# Mutating a nanobody against an IS200-like transposase domain

The target is a transposase IS200-like domain-containing protein.

Target sequence: MNRETLPQRKKLPHEIPPWVQLGTRHFITINCEKRDADILCREPTATALLESATFYEQIGRWYMWLMMIMPDHLHFIATFDLQRGVRPIVRAWKSYQAAKLSINWQSDFFEHRLRNDKEYEEKTHYVRMNPVRKGLVQTTEEWPFVMDRIRMIEQT

Starting nanobody, numbered sequentially rather than by an antibody scheme: DVQLVESGGGLVQAGGSLRVSCAASGRTLSNYDMGWFRQAPGKEREFVAAITWSGGSTYYADSVKGRFTISRDSAKNTVYLQMNSLKPEDTAVYYCAASSDDPDEPASDFLGINYWGQGTQVTVSS

Here is the predicted structure of the unmutated complex.
Amino acid sequence: MNRETLPQRKKLPHEIPPWVQLGTRHFITINCEKRDADILCREPTATALLESATFYEQIGRWYMWLMMIMPDHLHFIATFDLQRGVRPIVRAWKSYQAAKLSINWQSDFFEHRLRNDKEYEEKTHYVRMNPVRKGLVQTTEEWPFVMDRIRMIEQT
Amino acid sequence: DVQLVESGGGLVQAGGSLRVSCAASGRTLSNYDMGWFRQAPGKEREFVAAITWSGGSTYYADSVKGRFTISRDSAKNTVYLQMNSLKPEDTAVYYCAASSDDPDEPASDFLGINYWGQGTQVTVSS
Repeated sequence: MNRETLPQRKKLPHEIPPWVQLGTRHFITINCEKRDADILCREPTATALLESATFYEQIGRWYMWLMMIMPDHLHFIATFDLQRGVRPIVRAWKSYQAAKLSINWQSDFFEHRLRNDKEYEEKTHYVRMNPVRKGLVQTTEEWPFVMDRIRMIEQT
Repeated sequence: DVQLVESGGGLVQAGGSLRVSCAASGRTLSNYDMGWFRQAPGKEREFVAAITWSGGSTYYADSVKGRFTISRDSAKNTVYLQMNSLKPEDTAVYYCAASSDDPDEPASDFLGINYWGQGTQVTVSS
């Protein structure tokens, strides 16, 4: 593993908190009930989702490595506060967004622990390519509904 | 049925200290994360500090780290923000906030906060 494939901050003071360094990364997929429709990639919905995700990070519920918002689902990779647990945090976030943004989510969600850097890199690639694979854009840089910590580091 | 009431705001000279308090009424918020936001005139409301209900972990915005300390007295249903080495840019209305990770709690806004206080003014003169 070289430096370019790991999450790193270039200009401090932004450091990865110790609990994040010791924690594990989880890949999450949350689907809308209605598929094949644009539910999420509309303003103000997309911005609100990203702002709420930022708030959850600010209070230590998760540390967001990557969040990708697609029209009828979203993916994200985060390290969670395991004292609270992955599932309670995600359920509360889903419930809150449903109530405030009128999003009708599927009742459950997919969750998978990423055991090592290889799995993390594979899932990151999968998530980043989703808008291209769906034919929504030609390059990953064209998709605006994303929060991508690693890309920010790599572009400098 | 829950009210958050801030107190302790006021005018203070730069370099000084001030402590603001937030008392909750209506019911116990022992399973809520508690925090502080602030809003200066013409700016967006911004996160300042939080203290978790489980384990008492604290989180701070970079702009206040080392100067501000959040603490909690669960017996009094009260959260405190001790603000030291105050600067004119700390001038703002400070809001108390409560956030639960229980999906059955009603939400007040899209951020994920269940209850907001009315705010207390802190003014730091140069």

All structures and binding effects described here are computed, not measured.

## Pro103Ile and Phe110Ala

Both mutations lie in the binder's CDR3. Pro103 rests against target Arg91 and Ala92, with a backbone hydrogen bond to Ser95. Phe110 contacts target Ala48, Glu51 and Leu101, while its backbone bonds to Ser52 and Gln97.

The variant greatly underperforms the starting design in silico and is dropped. It has no reliable bound pose. Losing proline's rigidity or phenylalanine's bulk could be responsible, but the effects cannot be separated.

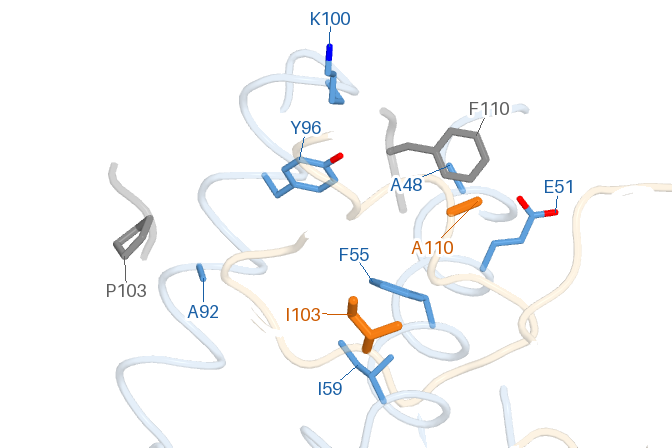
Pro103Ile and Phe110Ala laid onto the earlier pose, with old side chains gray, new ones orange and target residues, including Ala48, Glu51 and Ala92, blue. These views use one predicted model apiece and draw its polar contacts as dashes; the text follows the consensus of the predictions, so the two can differ.

## Phe110Asn

Here the binder's ring beside target Ala48, Glu51 and Leu101 becomes a small polar amide.

Predicted binding is essentially unchanged, so the starting design stays. Asn110 keeps the backbone bonds, hydrogen-bonds to the backbone of target Ala48 and lies against Lys100 and Leu101. These contacts appear to compensate for the missing ring.

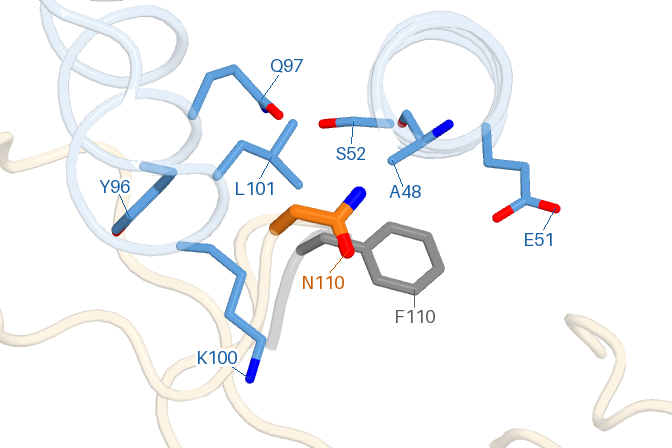
Phe110Asn with target Ala48, Glu51, Ser52, Gln97, Lys100 and Leu101.

## Pro106Glu

This mutation puts a negative charge in place of CDR3 Pro106, which has no consistent contact with the target.

The modelled interaction stays about as strong, and the mutation is not kept. Glu106 finds no lasting partner either, which probably explains the indifference.

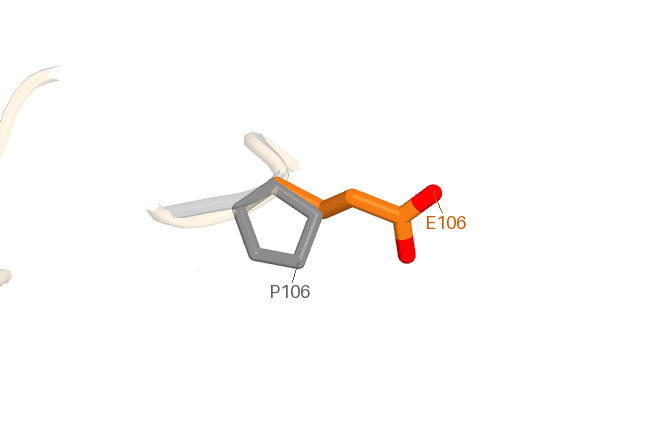
Pro106Glu, with no target residue near enough to draw.

## Ser99Trp

Ser99, in CDR3, touches target Phe55 and hydrogen-bonds to Arg61 through both backbone and side chain. Tryptophan replaces its hydroxyl with a broad aromatic surface.

Predicted binding is improved, making this the best design so far. Trp99 gives up the hydrogen bonds but covers target Phe55 and Ile59, and burying this hydrophobic patch plausibly drives the gain. Target Arg61 finds a new salt-bridge partner in binder Asp101, and binder Phe47 now reaches target Phe55. Binder Leu111 moves its packing from target Glu51 to Ser52, while binder Ala50 and Ser108 loosen their contacts with target Ile59 and Lys100, respectively.

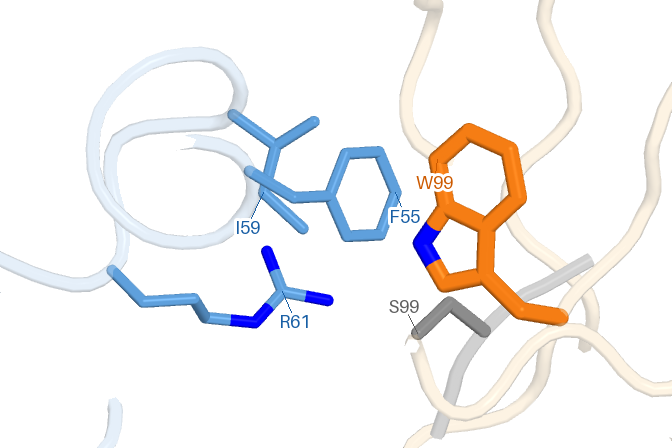
Ser99Trp beside target Phe55, Ile59 and Arg61.

## Ser108Tyr and Leu111Tyr

With Trp99 carried forward, two CDR3 residues become tyrosines. Ser108 only grazes target Lys100, whereas Leu111 sits against target Ser52 and Phe55.

The pair is predicted to impair binding severely and is discarded. No dependable pose emerges. The space around Leu111 may be too tight for a ring, although Tyr108 could also contribute.

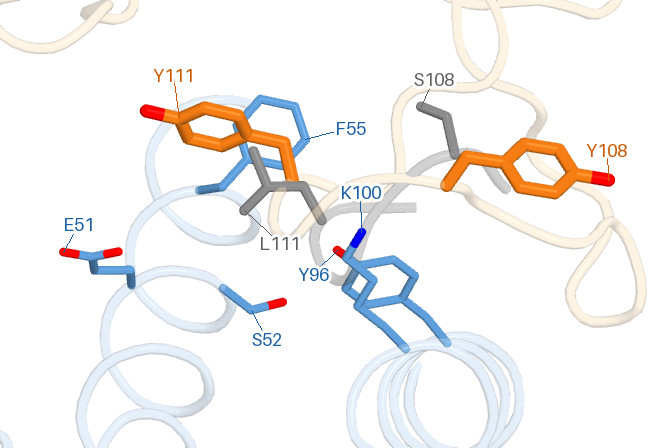
Ser108Tyr and Leu111Tyr with target Glu51, Ser52, Phe55, Tyr96 and Lys100.

## Phe110Gly

Glycine removes the binder side chain that meets target Ala48, Glu51 and Leu101.

The modelled interaction gets much weaker, so Phe110 stays. The backbone bonds to target Ser52 and Gln97 survive, but the packing disappears. Those bonds alone seem insufficient, and glycine's flexibility may also make the loop costlier to hold in place.

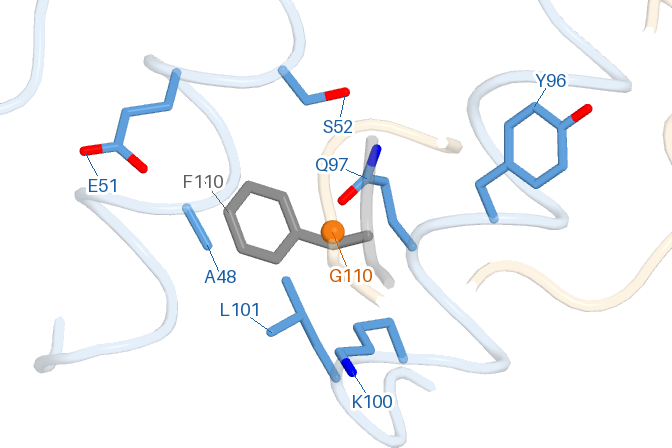
Phe110Gly near target Ala48, Glu51, Ser52, Gln97 and Leu101.

## Ser108Asp and Phe110Gly

The same removal of the Phe110 ring is combined with an aspartate at binder Ser108, on the fringe of target Lys100.

This variant underperforms the best design so far in silico and is set aside. Gly110 again retains only backbone bonds, and Asp108 scarcely reaches the lysine. Binder Tyr59 gains contact with target Gln58, but binder Ala107 loses its bond to target Lys100, and binder Ile113 leaves target Phe55. The setback is milder than with Phe110Gly alone, perhaps through loose charge attraction, though no salt bridge appears.

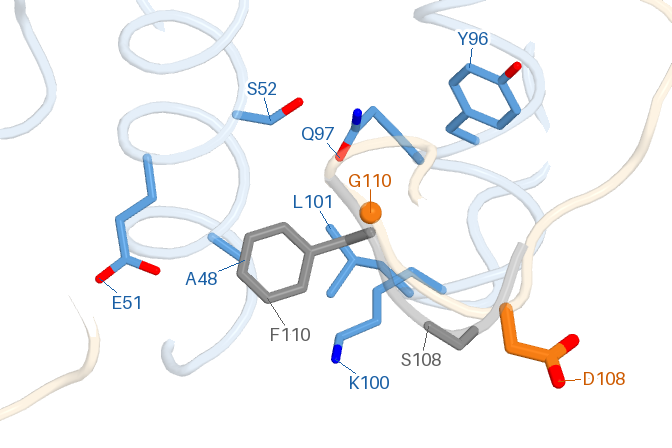
Ser108Asp and Phe110Gly with target Ala48, Ser52, Gln97 and Lys100.

## Asp33Gln

In CDR1, Asp33 forms salt bridges with target Arg61 and Arg84. Glutamine is longer and still polar, but uncharged.

Predicted binding is sharply reduced, and Asp33 is retained. Gln33 makes no persistent target contact, and the nanobody shifts position. A negative charge facing these arginines probably helps anchor the whole complex.

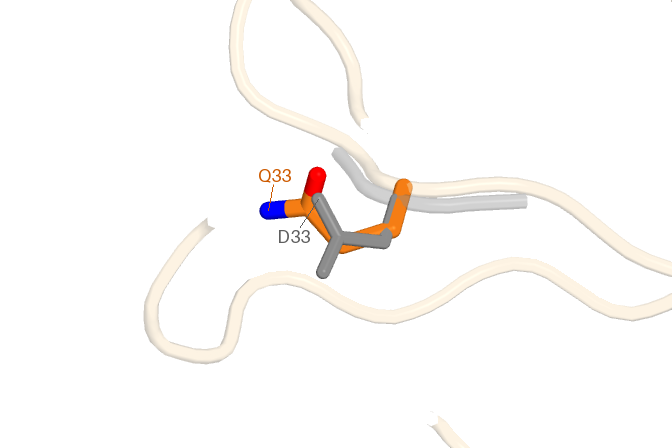
Asp33Gln, with the old binder laid onto the new pose and no target residue near enough to draw.

## Tyr59Asp

The binder's Tyr59, in CDR2, lies across target Ile59 and Gly60. This variant substitutes a short, charged side chain.

It underperforms by a wide margin in silico and is not carried forward. Without a trustworthy pose, its contacts are unknown. Aspartate likely suits this nonpolar surface poorly, since it covers less area and is costly to strip of water.

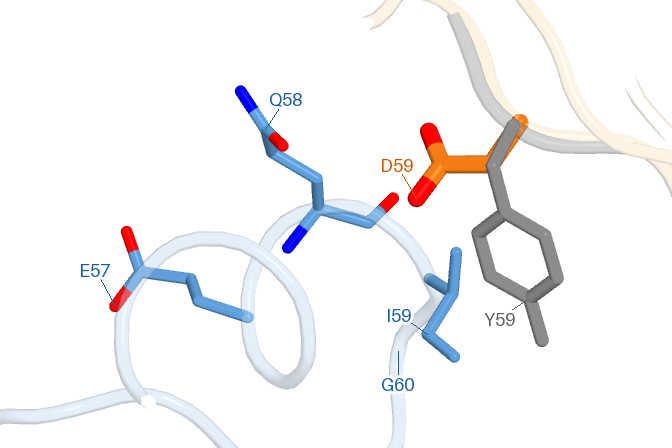
Tyr59Asp laid onto the earlier pose, with target Glu57, Gln58, Ile59 and Gly60.

## Trp99Ile and Gly112Lys

In CDR3, isoleucine replaces the tryptophan covering target Phe55 and Ile59, and lysine replaces Gly112, which just brushes target Tyr96.

Together they are predicted to impair binding greatly, and neither is kept. The variant cannot be placed reliably on the target. Isoleucine may cover too little of the patch, or lysine may crowd the loop.

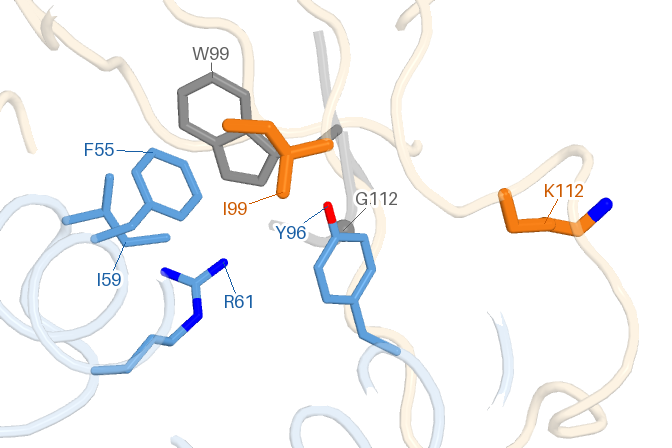
Trp99Ile and Gly112Lys with target Phe55, Ile59, Arg61 and Tyr96.

## Thr52Tyr and Leu111Trp

Both binder positions receive large aromatic residues. Thr52, in CDR2, makes marginal contact with target Arg84, and Leu111 nestles against target Ser52 and Phe55.

The modelled interaction becomes far weaker, with no convincing pose, and the pair is dropped. As with tyrosine at 111, crowding is plausible, but neither substitution of Leu111 is tested alone.

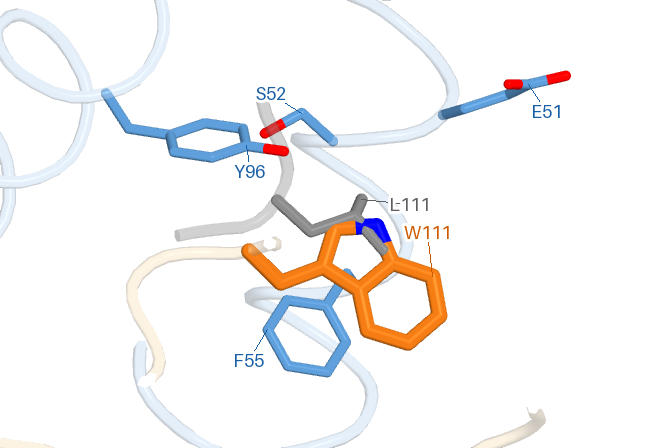
Leu111Trp beside target Glu51, Ser52, Phe55 and Tyr96.

## Thr52Ser and Trp53Asp

These mutations are neighbours in CDR2. Thr52, at the edge of target Arg84, loses a methyl group, and Trp53, which has no regular target contact, becomes acidic.

The variant outperforms the best design so far in silico, so both mutations join Trp99. Neither new residue touches the target consistently, so direct contacts do not explain the gain. Longer-range attraction between Asp53 and the target's arginines is possible, but neither mutation can be credited individually.

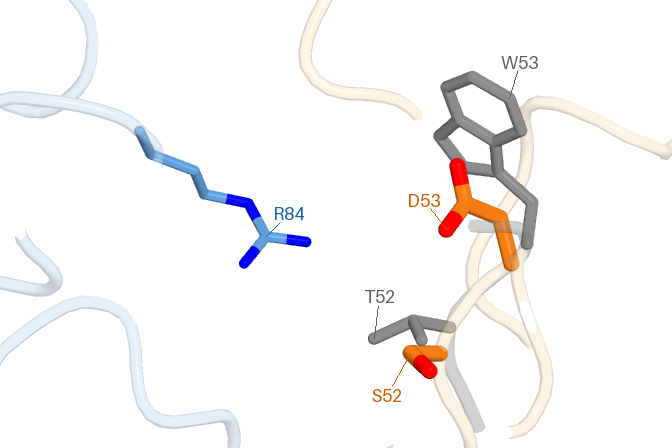
Thr52Ser and Trp53Asp with target Arg84.

## Phe110Asn alongside Ser52, Asp53 and Trp99

Asparagine is now tried in the updated binder, where Phe110 contacts target Ala48, Ser52 and Lys100 and makes backbone bonds to Ser52 and Gln97.

Predicted binding is improved, and this becomes the best design so far. As before, Asn110 preserves those bonds, bonds to the backbone of target Ala48 and rests on Lys100 and Leu101. It also forms a side-chain hydrogen bond to target Gln97 that was absent earlier, which may account for the benefit. A mutation that is neutral in one design can be worth revisiting in another.

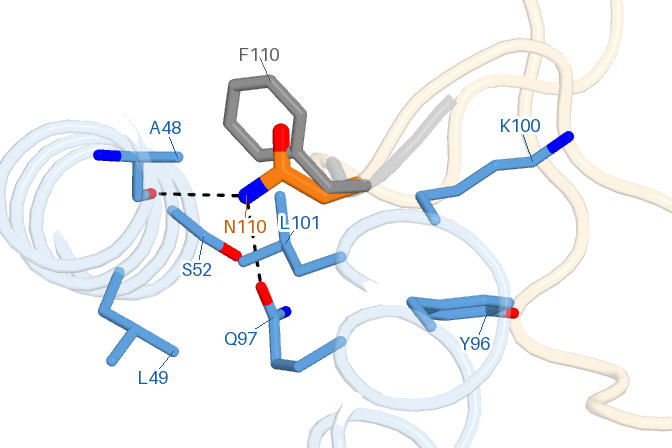
Phe110Asn among target Ala48, Leu49, Ser52, Gln97, Lys100 and Leu101.

## Trp99Tyr and Asn110Glu

Binder Trp99, over target Phe55 and Ile59, takes a smaller ring. Binder Asn110, bonded to target Ala48, Ser52 and Gln97, becomes longer and negatively charged.

Predicted binding is greatly reduced, and both mutations are rejected. No pose is reliable enough to inspect. Charged glutamate cannot donate a side-chain hydrogen bond to a backbone carbonyl as asparagine can, and tyrosine may bury less surface, so either could be responsible.

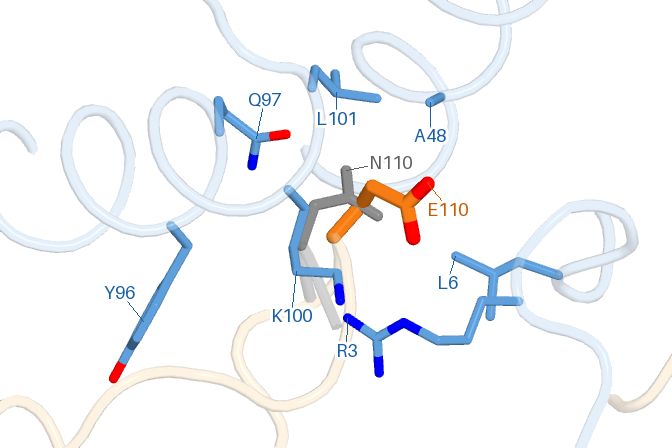
Asn110Glu with target residues including Ala48, Gln97, Lys100 and Leu101.

## Asp101Tyr and Ile113Phe

In CDR3, Asp101 pairs with the positive charges of target Arg61 and Arg84, while Ile113 leans on target Phe55. Both become aromatic.

In silico, the variant underperforms heavily, lacks a well-defined pose and is discarded. Losing the salt bridges is a likely cause, by analogy with Asp33Gln, but the added bulk at 113 may matter too.

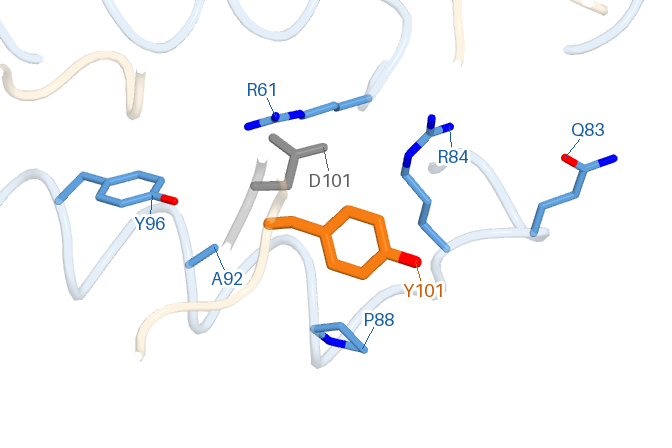
Asp101Tyr with target residues including Arg61, Arg84 and Tyr96.

## Asn110Gly

This mutation removes the binder amide that bonds to target Ala48 and Gln97 and contacts Lys100 and Leu101.

The modelled interaction gets far weaker, so Asn110 remains. Gly110 holds only the backbone bonds to target Ser52 and Gln97. Nearby, binder Ser108 takes over from Ala107 in bonding to target Lys100, and binder Ser100 gains a backbone bond to target Tyr96. These adjustments apparently cannot replace a side chain at 110.

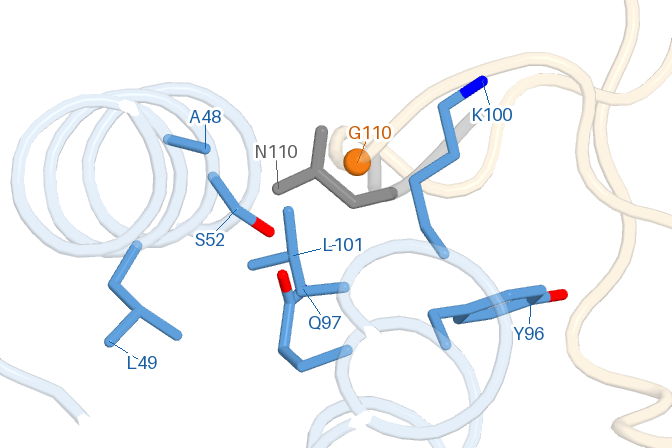
Asn110Gly near target Ala48, Ser52, Tyr96, Gln97, Lys100 and Leu101.

## Ala50Phe

Ala50, in CDR2, lies just within reach of target Ile59. Phenylalanine extends it by a hydrophobic ring.

The mutation is predicted to impair binding severely and is not adopted. Phe50 does pack against target Ile59, so the contacts leave the loss unexplained. The ring might strain neighbouring binder residues already gathered around that isoleucine.

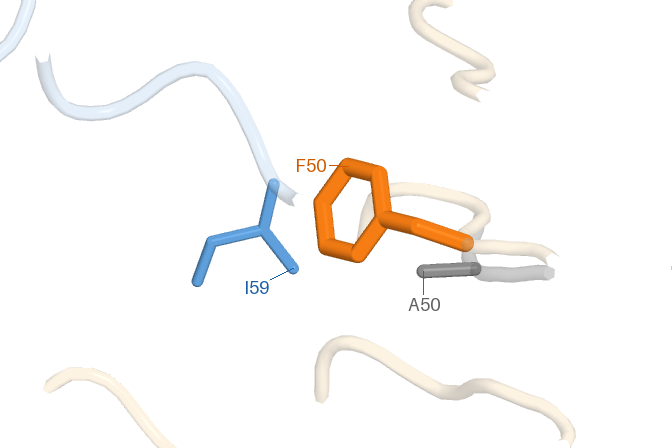
Ala50Phe next to target Ile59.

## Gly112Ser

Serine adds a small side chain to CDR3 Gly112, which lightly touches target Tyr96.

Predicted binding is much reduced, and glycine stays. Ser112 packs against target Tyr96, but binder Asn110 loses its side-chain bond to target Gln97 and its contact with Lys100. Binder Phe47 also parts from target Phe55. Glycine may permit a close fit or backbone shape that even serine disturbs.

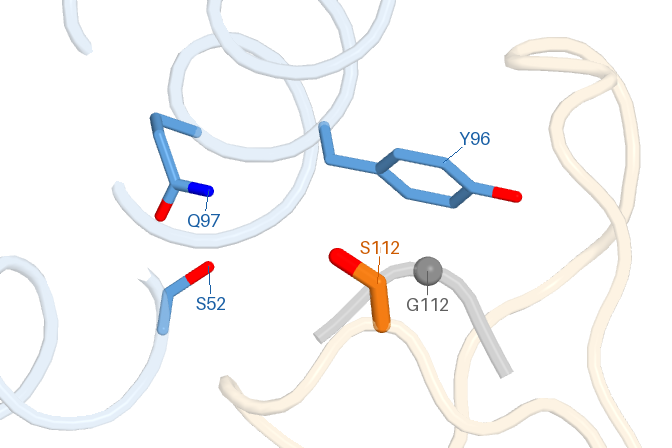
Gly112Ser with target Ser52, Tyr96 and Gln97.

## The resulting design and what the target favors

The best design overall carries Thr52Ser, Trp53Asp, Ser99Trp and Phe110Asn. It far outperforms the starting nanobody in silico, and its interface is predicted with confidence.

Final sequence: DVQLVESGGGLVQAGGSLRVSCAASGRTLSNYDMGWFRQAPGKEREFVAAISDSGGSTYYADSVKGRFTISRDSAKNTVYLQMNSLKPEDTAVYYCAAWSDDPDEPASDNLGINYWGQGTQVTVSS

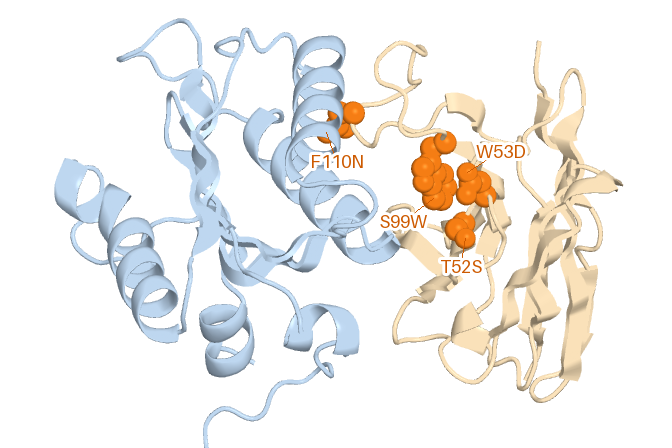
The whole final complex, with the target pale blue, the binder pale orange and side chains that differ from the start as orange spheres.

The predictions favor hydrophobic cover for the target helix bearing Phe55 and Ile59. Binder Trp99 spans both, supported by Tyr59, Leu111, Ile113 and framework residues Phe37 and Phe47. Beside this patch, they favor acidic side chains at binder positions 33 and 101, facing target Arg61 and Arg84.

At binder position 110, the models prefer a side chain that occupies the space between target Ala48 and Leu101. Phenylalanine serves, but asparagine, which also hydrogen-bonds, does better once the other mutations are present. Binder Ser52 and Asp53 are favored as a pair, for uncertain reasons. Other features remain untested: binder Ala107 contacts target Tyr96 and Lys100, binder Asp62 bonds to target His14, and binder Glu44 sits near the like-charged target Glu51.

The predictions argue against neutralizing binder Asp33, putting aspartate at 59, emptying position 110, or enlarging Ala50 or Gly112. Aromatic residues at 111 and loss of the acid at 101 also look unfavorable, though that evidence comes only from paired mutations.